The target is a FAS1 domain-containing protein.

Target sequence: MNANRRTVLRGVGAGTATLLGGVGAAAAKPPSQGDTIVDVAVAADGFDVLVAAVQEVGLVDTLSGNRQLTVFAPTDEAFDAAGITADNVGDVDDEFLTDVLTYHVVPGRRKANSIVNADSVPTLNGATVDVDGTVLNDGQAEIVETNLEASNGVIHVIDGVLLP

Starting minibinder sequence: QEKRRRRRRILRRIIRKIRRFGRFLFRHFQVAVIFFMHMKPDVSPEELEEQRKEIMQNMRDEFNQFIEELEKDIEELEEQ

All structures and binding effects described here came from computation, and none was measured.

## Round 1: Positions 28 and 38

The first variant changed binder His28 to Val and His38 to Leu, and the predicted verdict was strongly destabilizing for binding. Both histidines lay in helix 1, where His28 rested against target Ala81, and His38 met target Phe96 and shared a backbone hydrogen bond with Asp93. The variant could not be placed reliably on the target, so neither mutation could be singled out. The starting design remained the template, the best design so far.

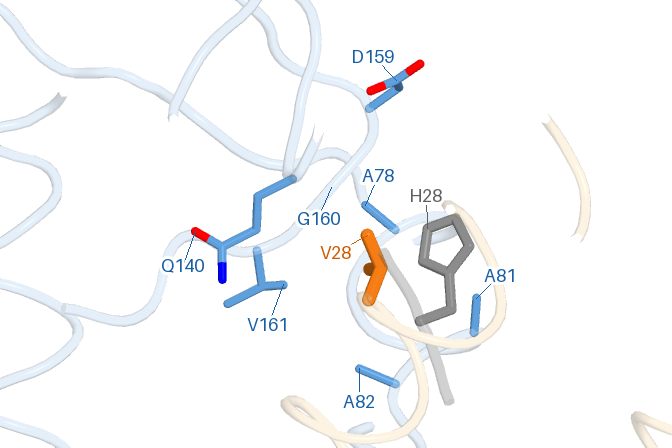
His28 to Val, laid onto the earlier pose near target Ala81, Gln140 and Asp159, with the old side chain gray, the new one orange and target residues blue. Only one of the repeated predictions is pictured each time, with dashes for its possible hydrogen bonds; some don't hold up in repeat predictions, and the text doesn't count them.

## Round 2: Positions 28 and 34

Mutating His28 to Arg and Ile34 to Arg would, on this prediction, make binding stronger. Arg28 left target Ala81 to form a salt bridge with Asp159 and hydrogen bonds to the backbone of Gln140 and Asp159. Arg34, also in helix 1, lay against target Phe96 and Leu163 as isoleucine had, since arginine has a hydrocarbon stem beneath its charged tip. The new polar contacts suggested that Arg28 mattered more, although it was not tested alone. Both mutations entered the template.

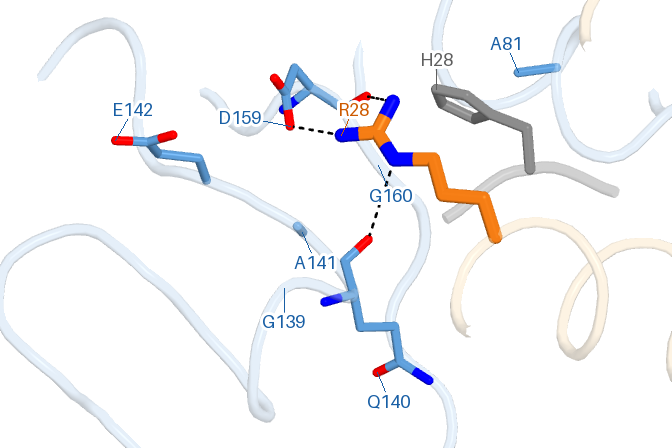
His28 to Arg, with target Ala81, Gln140 and Asp159.

## Round 3: Positions 40 and 55

Following mutation of Lys40 to Ile and Ile55 to Met, predicted binding was greatly reduced. In the binder's loop, Ile40 kept the packing against target residues 91 to 93, but lost lysine's salt bridge to Asp94 and hydrogen bond to the Gly90 backbone. In helix 2, Met55 gave up target Gly83 and only grazed Ala81. Removing a positive charge from this acidic surface was a plausible cause, though either mutation could have contributed. The template was retained.

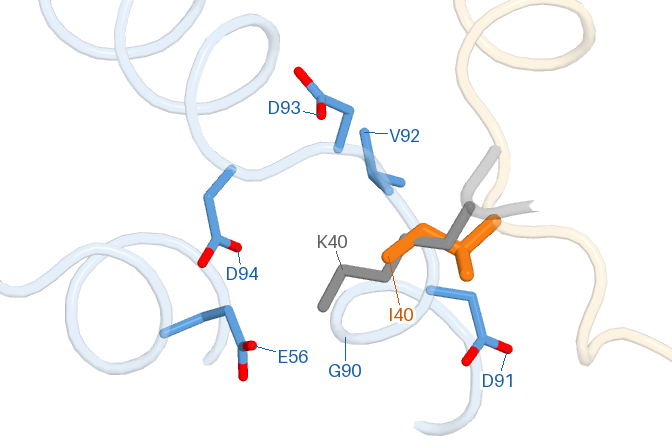
Lys40 to Ile, with target Gly90, Asp91, Val92, Asp93 and Asp94.

## Round 4: Positions 27 and 47

For Arg27 to Glu with Glu47 to Met, the computed call was little difference. In helix 1, Glu27 still lay against target Gly139 and Gln140, but lacked arginine's salt bridge to Asp138 and hydrogen bond to the Asn137 backbone. In helix 2, Met47 removed a negative charge from beside target Asp91 while hardly touching it. Relief of that repulsion may have offset the loss at 27. Neither mutation was kept.

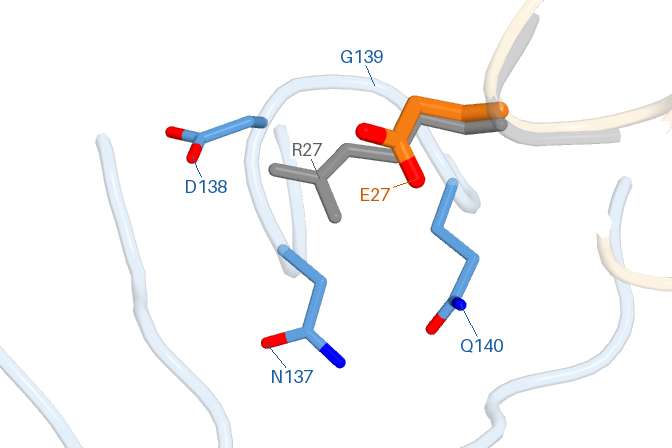
Arg27 to Glu, with target Asn137, Asp138, Gly139 and Gln140.

## Round 5: Positions 28 and 35

The variant carrying Arg28 to Lys and Phe35 to Tyr was predicted to bind far less strongly than the template. Lys28 kept the charge but settled against target Ala81, losing the salt bridge and hydrogen bonds, perhaps because it lacked arginine's reach and broad hydrogen-bonding tip. In helix 1, Phe35 had occupied a hydrophobic patch of target Ala82, Ile84, Val92, Phe96, Val100 and Val161. Tyr35 met only Ile84, Val92 and Phe96, and brought a hydroxyl into nonpolar surroundings. Both mutations were discarded.

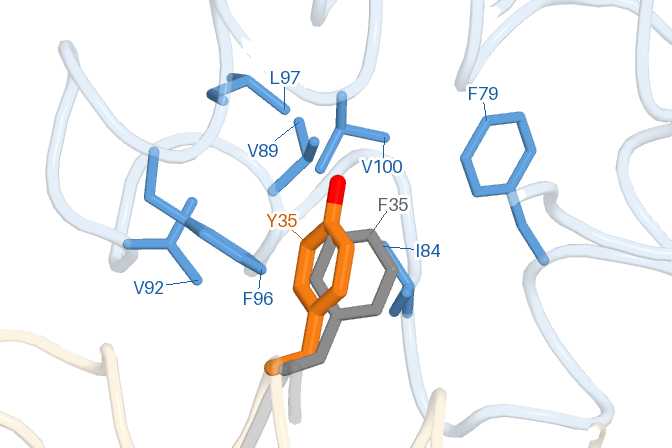
Phe35 to Tyr, with target Ile84, Val92, Phe96 and Val100.

## Round 6: Positions 35 and 47

The next variant paired Phe35 to Tyr with Glu47 to Arg, and the predicted verdict was destabilizing. Arg47 replaced repulsion with salt bridges to target Asp87 and Asp91. Tyr35, however, again missed target Ala82 and Val100, and binder Arg28 lost its bridge to Asp159. A poorly accommodated tyrosine probably outweighed the new charge pairs, and the template stood.

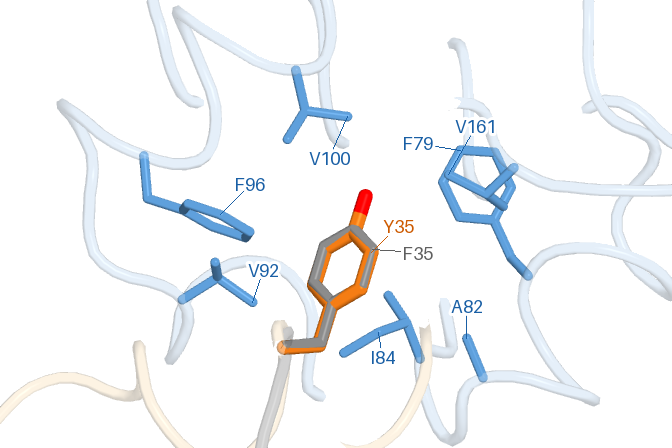
Phe35 to Tyr, with target Ala82, Ile84, Val92, Phe96, Val100 and Val161.

## Round 7: Positions 32 and 34

Changing Ala32 to Met and Arg34 to Thr would, by this prediction, make binding much weaker. Met32 extended from helix 1 to target Ala81 as well as Ala82, while Thr34 preserved contact with Phe96 and Leu163. Binder Arg28 again lost its bridge to target Asp159. The larger methionine may have shifted the helix, or threonine, a poor helix former, may have weakened it. Neither was adopted.

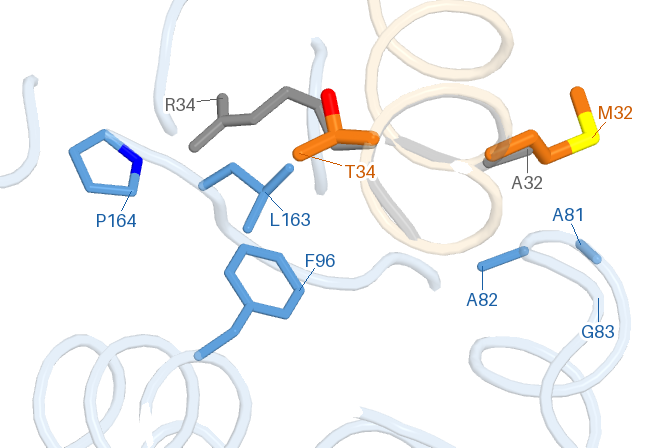
Arg34 to Thr and Ala32 to Met, with target Ala81, Ala82, Phe96 and Leu163.

## Round 8: Position 38

Following mutation of His38 to Phe, predicted binding was essentially unaltered. The new ring lay against target Phe96, and the hydrogen bond with Asp93 survived, as it involved only backbone atoms. Either aromatic side chain apparently served, and the template kept histidine.

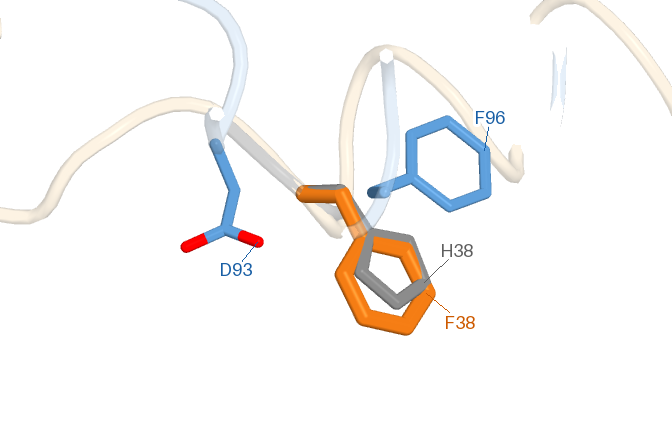
His38 to Phe, with target Asp93 and Phe96.

## Round 9: Position 35

For Phe35 to Met alone, the computed call was better. Methionine retained target Ile84, Val92 and Phe96 but relinquished Ala82, Val100 and Val161. Elsewhere in helix 1, binder Arg23 gained contact with target Asp138, and binder Phe24 with Val135 and Gly139. A flexible, nonpolar side chain may have let the helix settle more favorably. Tyrosine had touched the same residues in round 5, so the contacts at 35 alone did not explain the gain. Met35 joined the template.

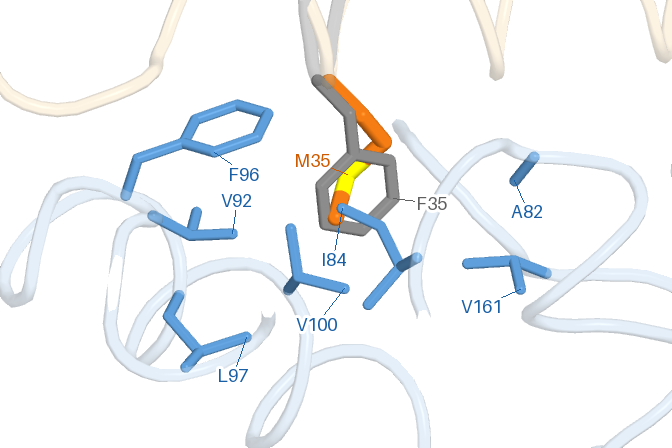
Phe35 to Met, with target Ala82, Ile84, Val92, Phe96, Val100 and Val161.

## Round 10: Positions 39 and 55

With Met39 to Ile and Ile55 to Gln, the binder was expected to bind far less strongly than the template. In the loop, Ile39 exchanged target Asp91 for Ile84 while keeping Val92, and Gln55 lost target Gly83 without finding a lasting partner. Binder Met35 and Lys40 both lost Val92, and Lys40 also lost its hydrogen bond to Gly90. The branched isoleucine may have disturbed the loop, although the loss at 55 could also have mattered. The template was unchanged.

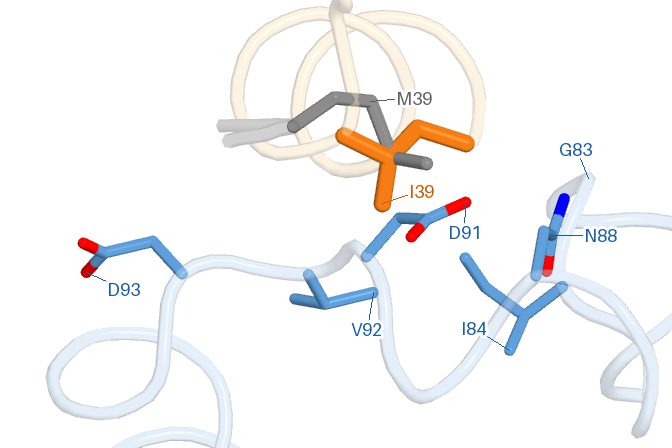
Met39 to Ile, with target Ile84, Asp91 and Val92.

## Round 11: Positions 54 and 58

This variant combined Glu54 to Arg with Asn58 to His, and the predicted verdict was stabilizing. In helix 2, Glu54 had placed a negative charge near target Asp80. Arg54 formed a salt bridge there and also lay against Gly83 and Thr85. His58 kept asparagine's contact with target Ala81 but lost its hydrogen bond to the Asp80 backbone. Turning repulsion into attraction was the likelier source of the gain, and both mutations were carried forward.

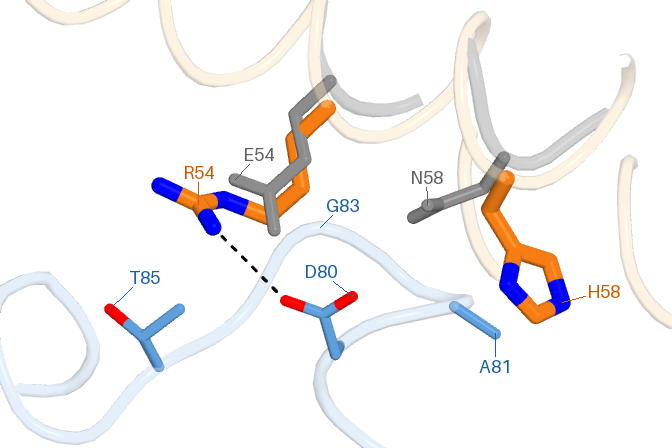
Glu54 to Arg and Asn58 to His, with target Asp80, Ala81, Gly83 and Thr85.

## Round 12: Positions 34 and 38

Mutating Arg34 to Pro and His38 to Asn would, according to the model, weaken binding greatly. Pro34 touched target Phe96 and Leu163 but lost the hydrogen bond that Arg34 by then made to the Pro164 backbone. Asn38 kept histidine's contacts. Proline lacks the backbone NH needed within a helix and may have distorted helix 1, where Arg23 and Phe24 lost packing against target Asp138 and Val135. Both mutations were dropped.

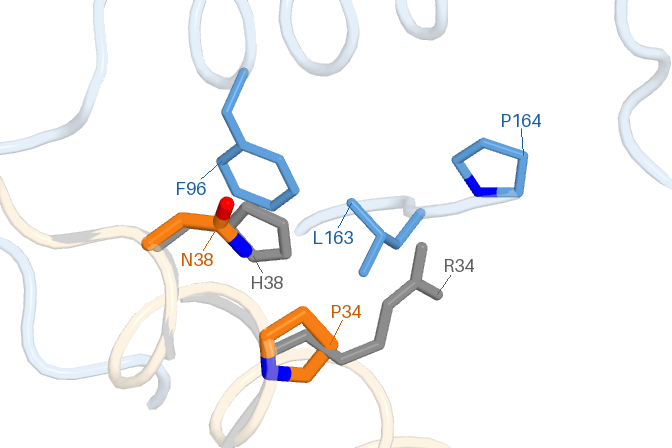
His38 to Asn and Arg34 to Pro, with target Phe96, Leu163 and Pro164.

## Round 13: Positions 27 and 55

Following mutation of Arg27 to Thr and Ile55 to Leu, predicted binding was reduced. Thr27 still met target Gly139 and Gln140 but could not form the salt bridge to Asp138. Leu55 added target Ala82 to its contact with Gly83, yet neighboring binder Arg54 lost its packing on Asp80, Gly83 and Thr85. Unlike in round 4, no repulsion was relieved to offset the lost bridge, which may explain the difference. The template was retained.

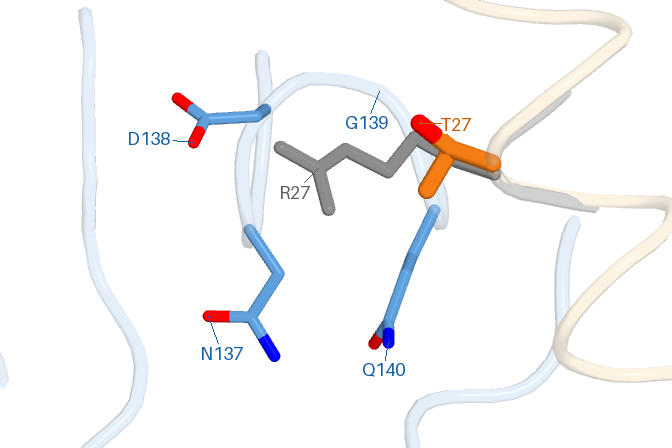
Arg27 to Thr, with target Asp138, Gly139 and Gln140.

## Round 14: Position 69

For Glu69 to Asp, the computed call was no real difference. Neither residue at this helix 2 position made lasting contact with the target, and the charge was conserved. Glu69 stayed.

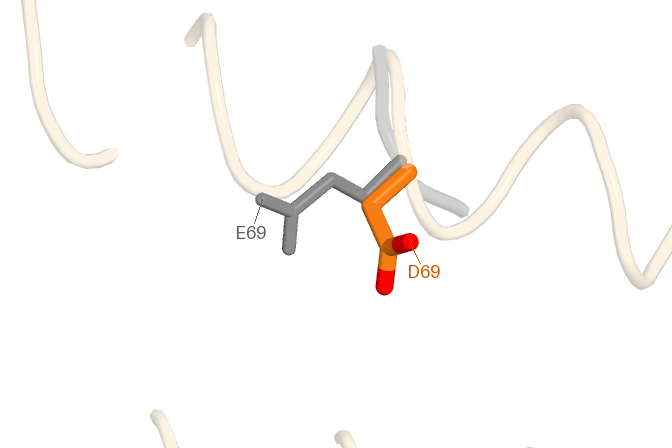
Glu69 to Asp, with no target residue near enough to be drawn.

## Round 15: Positions 28 and 47

The variant with Arg28 to Glu and Glu47 to Ser was predicted to bind less strongly than the template. Glu28 set a negative charge beside target Asp159 and forfeited the hydrogen bonds to the Gly139 and Gln140 backbone. Binder Arg20 and Arg23 also lost salt bridges to target Glu142 and Asp138. Ser47 removed the repulsion with target Asp91, apparently too little to compensate. Neither mutation was kept.

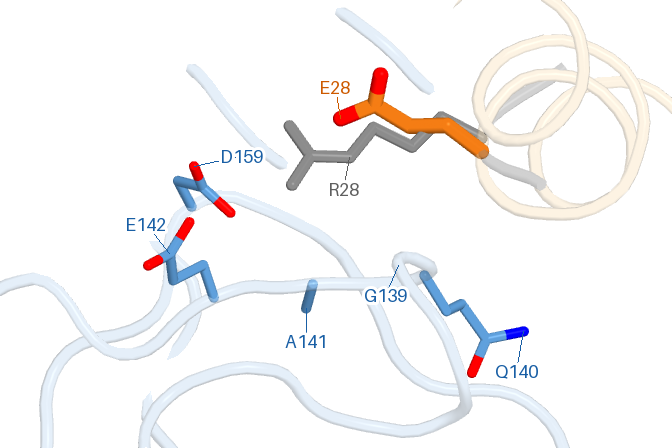
Arg28 to Glu, with target Gly139, Gln140, Glu142 and Asp159.

## What the predictions favored

The best design was the round 11 template, which carried Arg28, Arg34, Met35, Arg54 and His58 and was predicted to bind far better than the starting design.

Final sequence: QEKRRRRRRILRRIIRKIRRFGRFLFRRFQVAVRMFMHMKPDVSPEELEEQRKRIMQHMRDEFNQFIEELEKDIEELEEQ

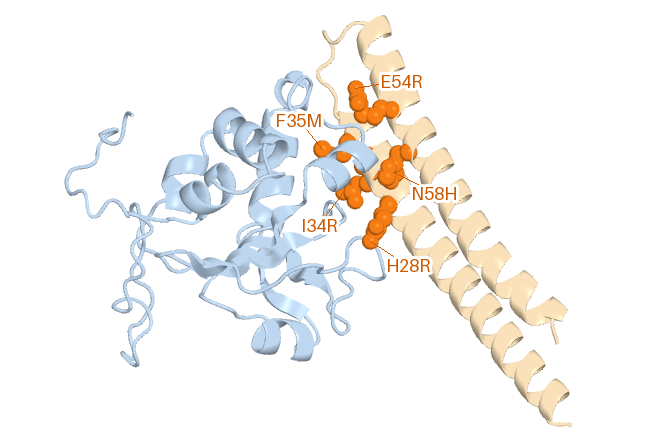
The final complex, with the target pale blue, the binder pale orange and side chains that differ from the start as orange spheres.

The predictions favored positive charges facing the target's acidic residues: binder Arg28 at Asp159, Arg54 at Asp80 and Lys40 at Asp94, supported by Arg20 at Glu142 and by Arg23 and Arg27 at Asp138. Position 28 appeared to need arginine specifically. For the hydrophobic patch of target Ile84, Val92 and Phe96, they favored flexible methionine at binder position 35, flanked by Val31 and Arg34 against target Leu163. Histidine and phenylalanine served about equally at 38.

Features to avoid, all inferred from paired mutations, were tyrosine at 35, proline or threonine at 34, bulk at 32, acidic residues at 28 or 54, and replacement of Met39, Lys40 or Ile55. Removing the repulsion at binder position 47 seemed chemically reasonable, but it was never tested alone and gave no predicted improvement in any pairing.